Changing a Helical Minibinder Against the TrkA N-Terminal Domain Protein of Erysipelothrix

The target is the TrkA N-terminal domain protein from Erysipelothrix, and the binder is a minibinder of 87 residues.

Target sequence: MTNKTVAILGLGLFGASIAKTLARHKVDVIAMDSKMERVEEVANLVEHAVQADFTKLEQLEAADVANADIAIIASGERLESTILGVLNLKKLGCKHVIVKTKNMDYYEVLKKVGADRVVLPEVEMGKRLANEIAKHSVIDALRIDDRYNIVEIHALSSWYGRSINDLNLRQEYGFNILGMKCDNNQEFQILVSPEYKVREGDLFFVLVEEKDLQRFNDLEDHNE
Starting binder sequence: MNLEQLAARYYEIKAELEKGGHTYEELYRLWFMLIVLYFDFLKEIRRNIAEGNVELVAKYVGTGEETEEAIKTTYRELIRMAEEANQ

Predicted complex (target, then binder):
Amino acid sequence: MTNKTVAILGLGLFGASIAKTLARHKVDVIAMDSKMERVEEVANLVEHAVQADFTKLEQLEAADVANADIAIIASGERLESTILGVLNLKKLGCKHVIVKTKNMDYYEVLKKVGADRVVLPEVEMGKRLANEIAKHSVIDALRIDDRYNIVEIHALSSWYGRSINDLNLRQEYGFNILGMKCDNNQEFQILVSPEYKVREGDLFFVLVEEKDLQRFNDLEDHNE
Amino acid sequence: MNLEQLAARYYEIKAELEKGGHTYEELYRLWFMLIVLYFDFLKEIRRNIAEGNVELVAKYVGTGEETEEAIKTTYRELIRMAEEANQ
């Protein structure tokens, strides 16, 4: 039996939930927070719960975090502390570092200092809920570099029945079509014909500059 | 597709990428497959968090990160190849 060890750094609501759930699944958990009351809330549920400051390398070493297969910095409140945590985890040789942040502006910095994955749970869940309520077209986005996003987007109802050529998506929206996928199958097309007529349920993947994406989102909000 | 199936698909694409020697069109296709896969990973990760399946998330989050990095690496190579073709 191969045991995974997961270190959870920060035991607020997000971190505590992860620690408790992993423990129920018999995963070895090293849980820590600088506040003892947070440590005490999980102490009976995980194998190792310690009061520690993850910005201090020696305290991470003492908690045996170097043996973790995955380390999660679940506290996203202070960028300074989060950066130090990432650097310390990389110094310890942790193979996979996941970092929570509440602020999208910090995504690039955290990736640059060595985070293998950056998550924004509140932002992602807020966007998902808002999109469900508002029927917004943008589903997901990936920032691929400093200028560009790859965006997954529902075909707009104003596009239905019109050809790609007639829509002129590059000029109207700044959208460069990378490919598309029909809603109800797993097949995709990367060479979308200019004569293709858009249907309800079509999903498009587009390359778009950040400024154009912001302009598009502003326009959808005004149509409310 | 569930997280296990998505991870298996990633490793298939990764193996194909590692062969090297792709034409621009072949690499573009692999790149687009990674993009679709990545957004499916995001959806499955969110679903599994909501369902309390955090062990599965922890097991496969690294594969999602590898997929994201492969998208960026392959994008840079596609750009490089397009620039060489224009010289």

Every structure and every binding effect described here is a computed prediction, and none has been measured.

The opening round makes two substitutions in the starting design, Y28F in helix 2 and Y75I in helix 3. Predicted affinity after the pair stands below that of the starting design, by a plain margin. In the start, the binder's Y28 hydrogen-bonds to the backbone of the target's L178 and lies against L178 and I190, while the binder's Y75 rests on the target's I144. F28 keeps both hydrophobic contacts but has no hydroxyl, so the hydrogen bond is gone. I75 only grazes I144, and the binder's W31 also loses its contact there. A missing polar contact and a thinner hydrophobic one both fit the result, but the round cannot say which matters more. The starting design remains the working design.

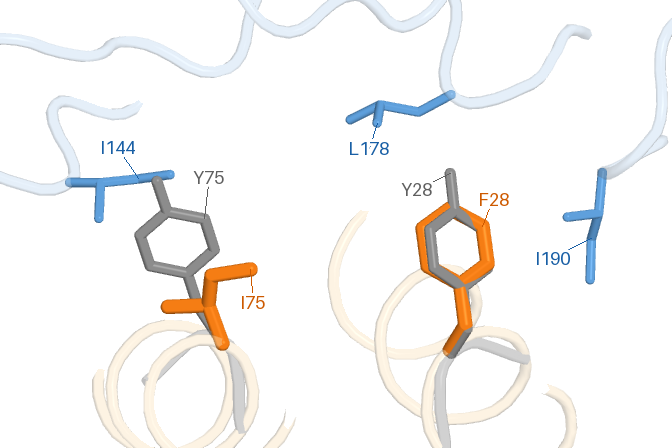
Close-up of Y28F and Y75I, with the old side chains in gray, the new ones in orange and the target's I144, L178 and I190 in blue. Here and below, any dashes link polar atoms that lie close in one sampled model; some don't hold up in repeat predictions, and the text doesn't count them.

The next substitution is F32H, in the middle of helix 2. Its predicted outcome is a large loss of binding to the target. F32 reaches into a greasy patch of the target made by L178, G179, F188, I190 and F205. H32 holds on to L178, F188 and I190 and adds a hydrogen bond to the backbone of L178, but it no longer touches G179 or F205. Histidine is smaller and more polar than phenylalanine, and the likely reading is that one new hydrogen bond does not repay the lost hydrophobic contact. F32 stays in the working design.

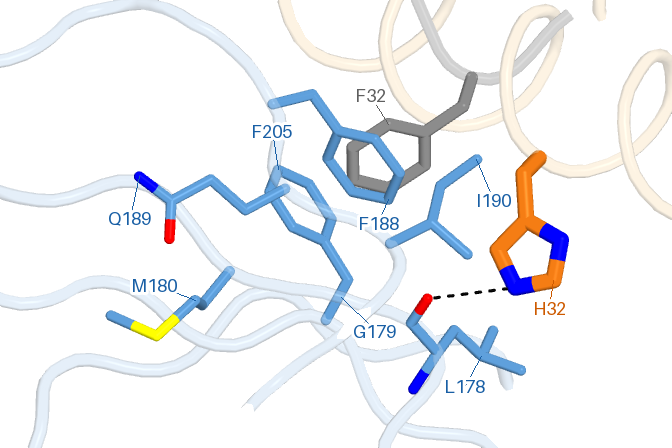
Close-up of F32H, with the target's L178, G179, M180, F188, Q189, I190 and F205.

V36L, one turn further along helix 2, comes next. Relative to the working design, it is predicted to favor complex formation with the target, and the gain is plain. V36 touches only the target's F205. L36, longer by one carbon, touches both F205 and F188. The modelled pose shifts a little, and the binder's R29 now also lies against F188. The extra hydrophobic reach probably helps, since both of the target residues it meets are aromatic. V36L is carried forward, and the working design now has L36.

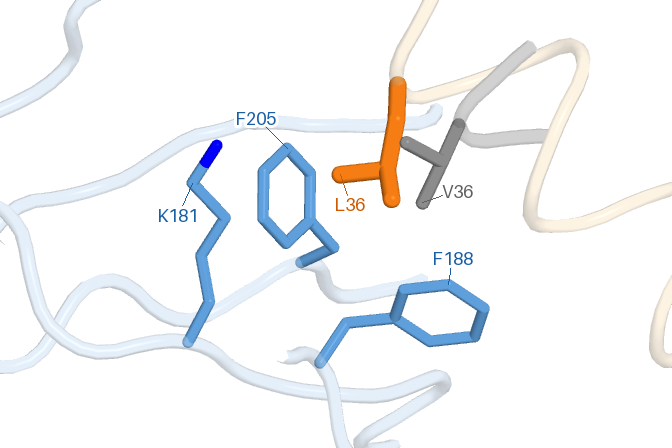
Close-up of V36L, with the target's K181, F188 and F205.

Another round pairs W31L with K43F, both in helix 2. Binding to the target after these two substitutions is reduced, according to the prediction, and by a wide margin. W31 had covered the target's I144, I150 and L178, and L31 keeps no lasting contact with any of them. K43 had formed salt bridges with the target's D140 and E152, and F43 lies instead against the target's R128. The pose also moves. The binder's M33 loses F188 and its F39 loses L142, although Y75 picks up L207. The loss of a broad aromatic side chain and of a positive charge facing two acids could each be costly, and this round does not separate them. The working design keeps W31 and K43.

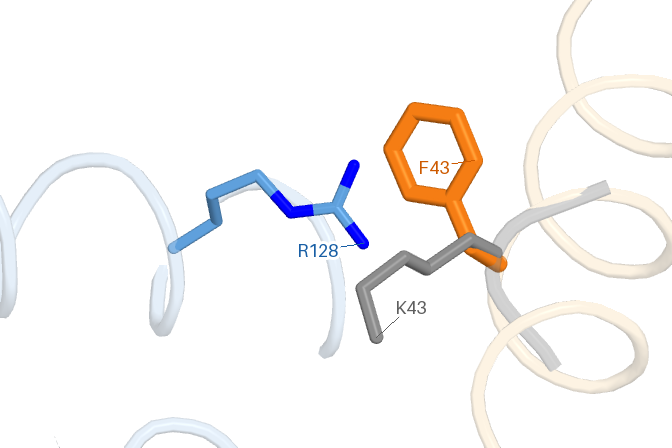
Close-up of K43F, with the target's R128.

Position 32 is tested again, now with F32Q. If the binder takes on this substitution, its engagement with the target is expected to be severely impaired. Q32 hydrogen-bonds to the backbone of both L178 and I190 and still touches those two residues, but contact with the target's G179, F188 and F205 is lost. The pose shifts, and the binder's Y28 gives up its hydrogen bond to L178 and its contact with I190, while R29 leaves F188. A new salt bridge between the binder's D40 and the target's K181 does not make up the difference. As with histidine, a polar side chain seems a poor exchange for phenylalanine among hydrophobic neighbors. The working design is unchanged.

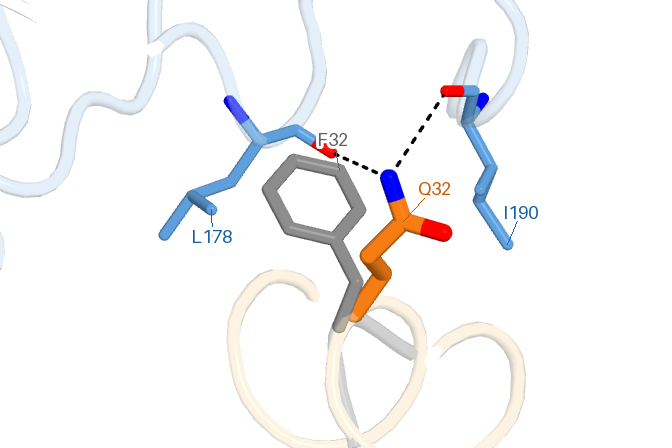
Close-up of F32Q, with the target's L178 and I190.

Two substitutions follow together, M33E in helix 2 and V61E in helix 3. The double variant is predicted to show stronger binding than the working design, again by a plain margin. E33 still lies against the target's F188, as M33 did. Position 61 has no lasting contact with the target either before or after the change. The listed contacts are therefore almost the same, and they do not explain the gain. Both substitutions add negative charge, which may suit the surroundings, but that is only a possibility, and neither can be given the credit here. Both are carried forward, so the working design now has E33, L36 and E61.

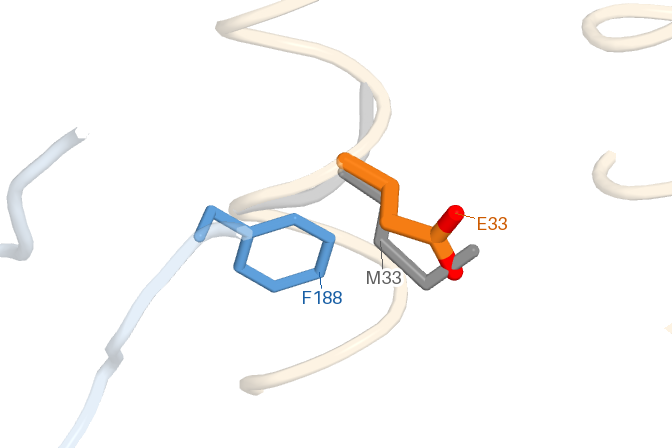
Close-up of M33E, with the target's F188.

F32Y is tried next, alongside A58G in helix 3. Predicted affinity after the pair stands far below that of the working design. Y32 remains against the target's L178, G179, F188 and F205 and gains a hydrogen bond to the backbone of M180, but it loses I190. G58 only brushes the target's H96, a residue A58 does not touch. Elsewhere the binder's E33 leaves F188, while I35 gains F205 and I71 gains I144. Tyrosine is phenylalanine with a hydroxyl added, so the likeliest trouble is a polar group placed in a hydrophobic patch. Because A58G came along, the round alone does not prove it. The working design keeps F32 and A58.

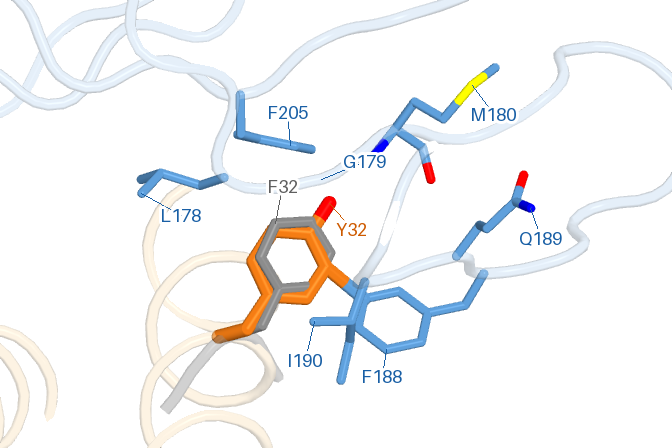
Close-up of F32Y, with the target's L178, G179, M180, F188, Q189, I190 and F205.

The following round makes I71T and I79V, both in helix 3. The predicted outcome is no real change in binding to the target. T71 touches the target's L142 just as I71 does, and position 79 meets no target residue with either side chain. The binder's Y75 gains a contact with D145, with no visible benefit. The preserved contact with L142 fits the level result, although two small opposing effects could also cancel. The substitutions are not adopted.

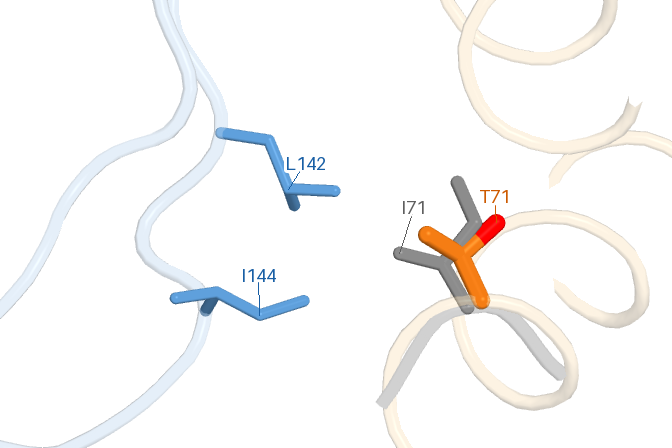
Close-up of I71T, with the target's L142 and I144.

E55D shortens an acidic side chain in helix 3 by one carbon and keeps its charge. Relative to the working design, it is predicted to leave complex formation with the target essentially unaffected. E55 has no lasting contact with the target, and D55 does no more than graze L22. With the charge retained and so little contact at stake, there is little reason to expect a difference. E55 stays.

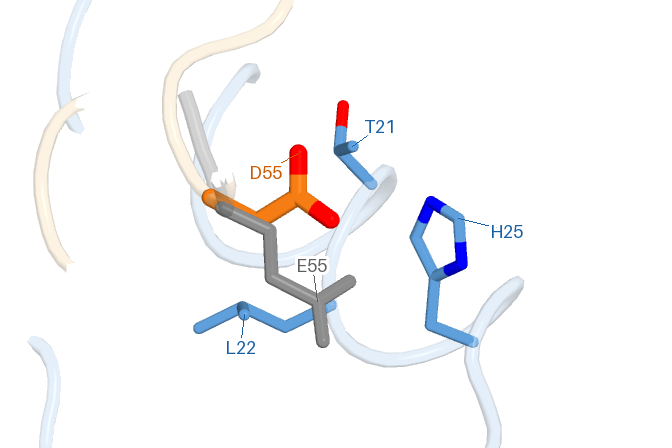
Close-up of E55D, with the target's T21, L22 and H25.

Next come F39L in helix 2 and A58P in helix 3. Binding to the target after this pair is, by prediction, greatly reduced. F39 is one of the binder's most connected residues, lying against the target's D140, A141, L142, I150, E152 and F205. For the variant, the modelling settles on no reliable placement against the target, so no new contacts can be read. Leucine offers less surface than phenylalanine at a crowded spot, and proline tends to disrupt helices. Either could be responsible, and the round does not tell them apart. The working design retains F39 and A58.

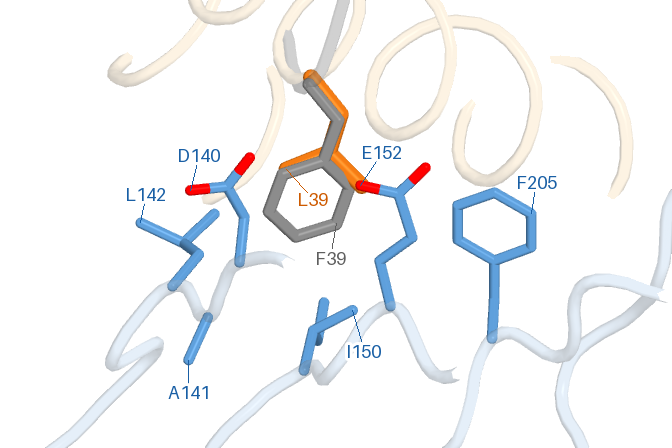
Close-up of F39L, with the variant laid onto the earlier design's pose and the target's D140, A141, L142, I150, E152 and F205.

E55D returns, this time combined with A58G. If the binder takes on both substitutions, its engagement with the target will likely be preserved. Neither position has a lasting contact with the target before or after, and the one listed difference is that the binder's Y28 now also lies against L178. The round is informative about an earlier one. A58G is tolerated here in the same working design in which F32Y with A58G fell far behind, which points to the tyrosine as the probable cause of that loss. Neither substitution is adopted.

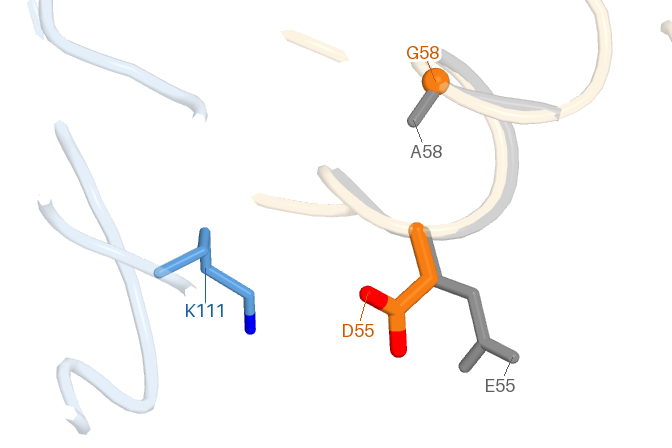
Close-up of E55D and A58G, with the target's K111.

L36W revisits the position where leucine replaced valine. The variant is predicted to show weaker binding than the working design, by a plain margin. L36 touches the target's F188 and F205. W36 keeps F188 but trades F205 for Q186. Tryptophan is much bulkier than leucine, and it is probably too large to settle over both aromatic residues as leucine does. L36 stays.

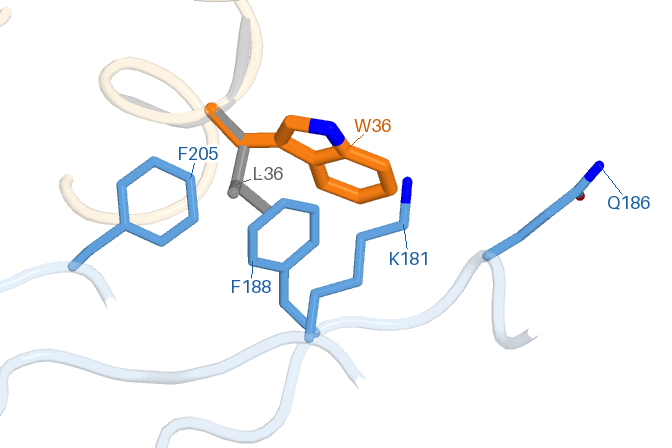
Close-up of L36W, with the target's K181, Q186, F188 and F205.

R46W replaces a positively charged residue near the end of helix 2. Predicted affinity after the substitution stands plainly below that of the working design. R46 forms a salt bridge with the target's D140. W46 turns to the target's E124 and R128 instead, and the binder's L42 and K43 both lose their contacts with D140. Tryptophan has no charge to offer an acid, so the loss of attraction around D140 is the likely reason. R46 is kept.

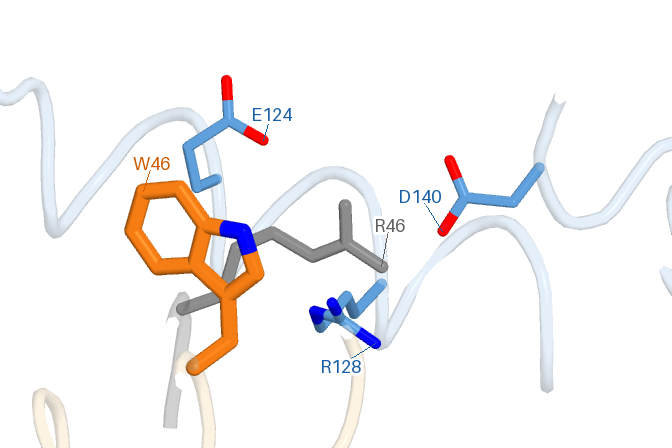
Close-up of R46W, with the target's E124, R128 and D140.

E61A takes away the acidic side chain that arrived in helix 3 together with M33E. The predicted outcome is a plain loss of binding to the target. Neither E61 nor A61 has a lasting contact with the target, so the contacts offer no explanation. A weak, longer-range pull between the glutamate and the target's positively charged R117, which lies nearby, is possible but unproven. The result does suggest that E61 contributed to the earlier gain, while the share due to E33 remains unknown. E61 stays.

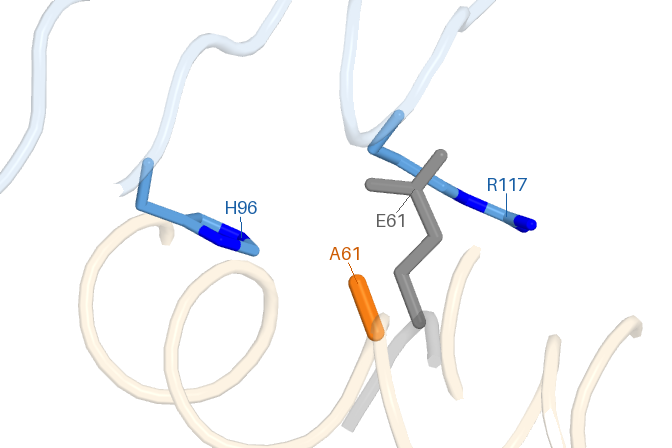
Close-up of E61A, with the target's H96 and R117.

E51Q, at the far end of helix 2, removes a negative charge while keeping nearly the same size. Relative to the working design, it is predicted to leave complex formation with the target about as it was. Position 51 has no lasting contact with the target in either form, and its charge appears to matter little. The working design keeps E51.

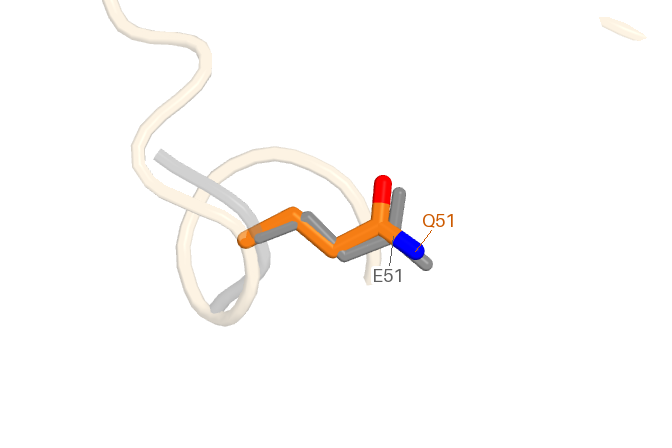
Close-up of E51Q, where no target residue lies close enough to be drawn.

I45V trims one carbon from a hydrophobic side chain in helix 2. Binding to the target after this substitution is, tentatively, predicted to be unchanged. I45 has no lasting contact with the target, and V45 only skims R117. So small a change, away from the main contacts, gives the interface little to respond to. I45 remains.

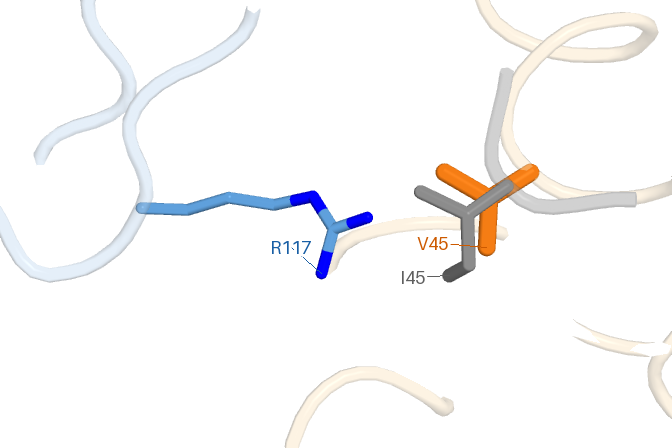
Close-up of I45V, with the target's R117.

Y38R in helix 2 is paired with E55P in helix 3. If the binder takes on both, its engagement with the target is expected to be plainly impaired. Y38 lies against the target's L142, and R38 scarcely meets it. P55 gains a contact with the target's L22, and the binder's Y28 gains one with L178, but L42 and K43 both lose D140. A charged side chain is a poor match for a leucine, and proline can disturb a helix, so either substitution may be to blame. The working design stands as it was.

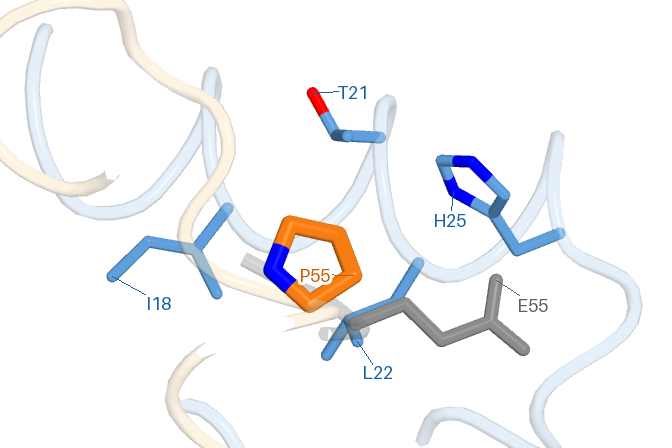
Close-up of E55P, with the target's I18, T21, L22 and H25.

The best design overall is therefore the one that carries V36L, M33E and V61E, and it is predicted to bind far better than the start.

Final binder sequence: MNLEQLAARYYEIKAELEKGGHTYEELYRLWFELILLYFDFLKEIRRNIAEGNVELVAKYEGTGEETEEAIKTTYRELIRMAEEANQ

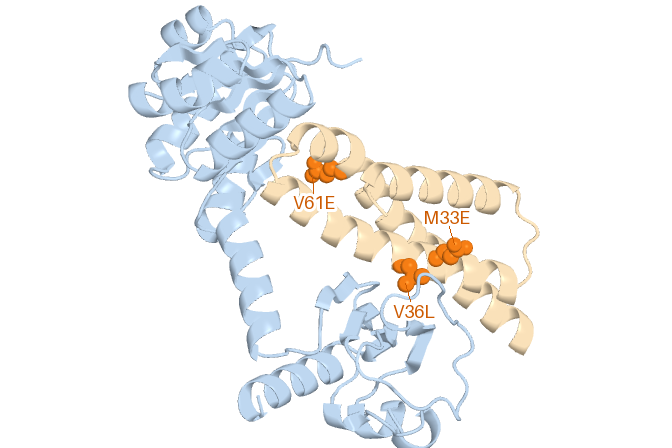
The whole final complex, with the target in pale blue, the binder in pale orange and the side chains that differ from the start as orange spheres.

Taken together, the predictions favor a binder that covers this target's hydrophobic patch with well-fitted, nonpolar side chains and meets the neighboring acids with positive charge. Position 32 is the clearest case. It calls for phenylalanine against L178, G179, F188, I190 and F205, and histidine, glutamine and tyrosine all fall far behind there, even though each gains a hydrogen bond to the target's backbone. Position 36 wants a mid-sized hydrophobic residue that reaches both F188 and F205. Leucine does this, valine reaches less, and tryptophan overshoots.

Around the target's D140, arginine at position 46 is favored over tryptophan. Lysine at 43, which also pairs with E152, probably belongs to the same arrangement, though it was replaced only together with W31. Aromatic residues at 28, 31, 38, 39 and 75 look worth keeping, with similar caution, because each was changed only in company. Glutamate at 61 is favored over alanine for reasons the contacts do not show, and glutamate at 33 is acceptable, its own effect unmeasured even in the modelling.

Positions 45, 51 and 55 accept the mild changes tried, as do 58 with glycine and 71 and 79 with slightly smaller residues, so they offer freedom but no evident gain. What the predictions advise against is polarity at position 32, excess bulk at 36 and loss of positive charge beside D140. Proline in helix 3 is also best avoided, although both times it was tried another substitution came with it.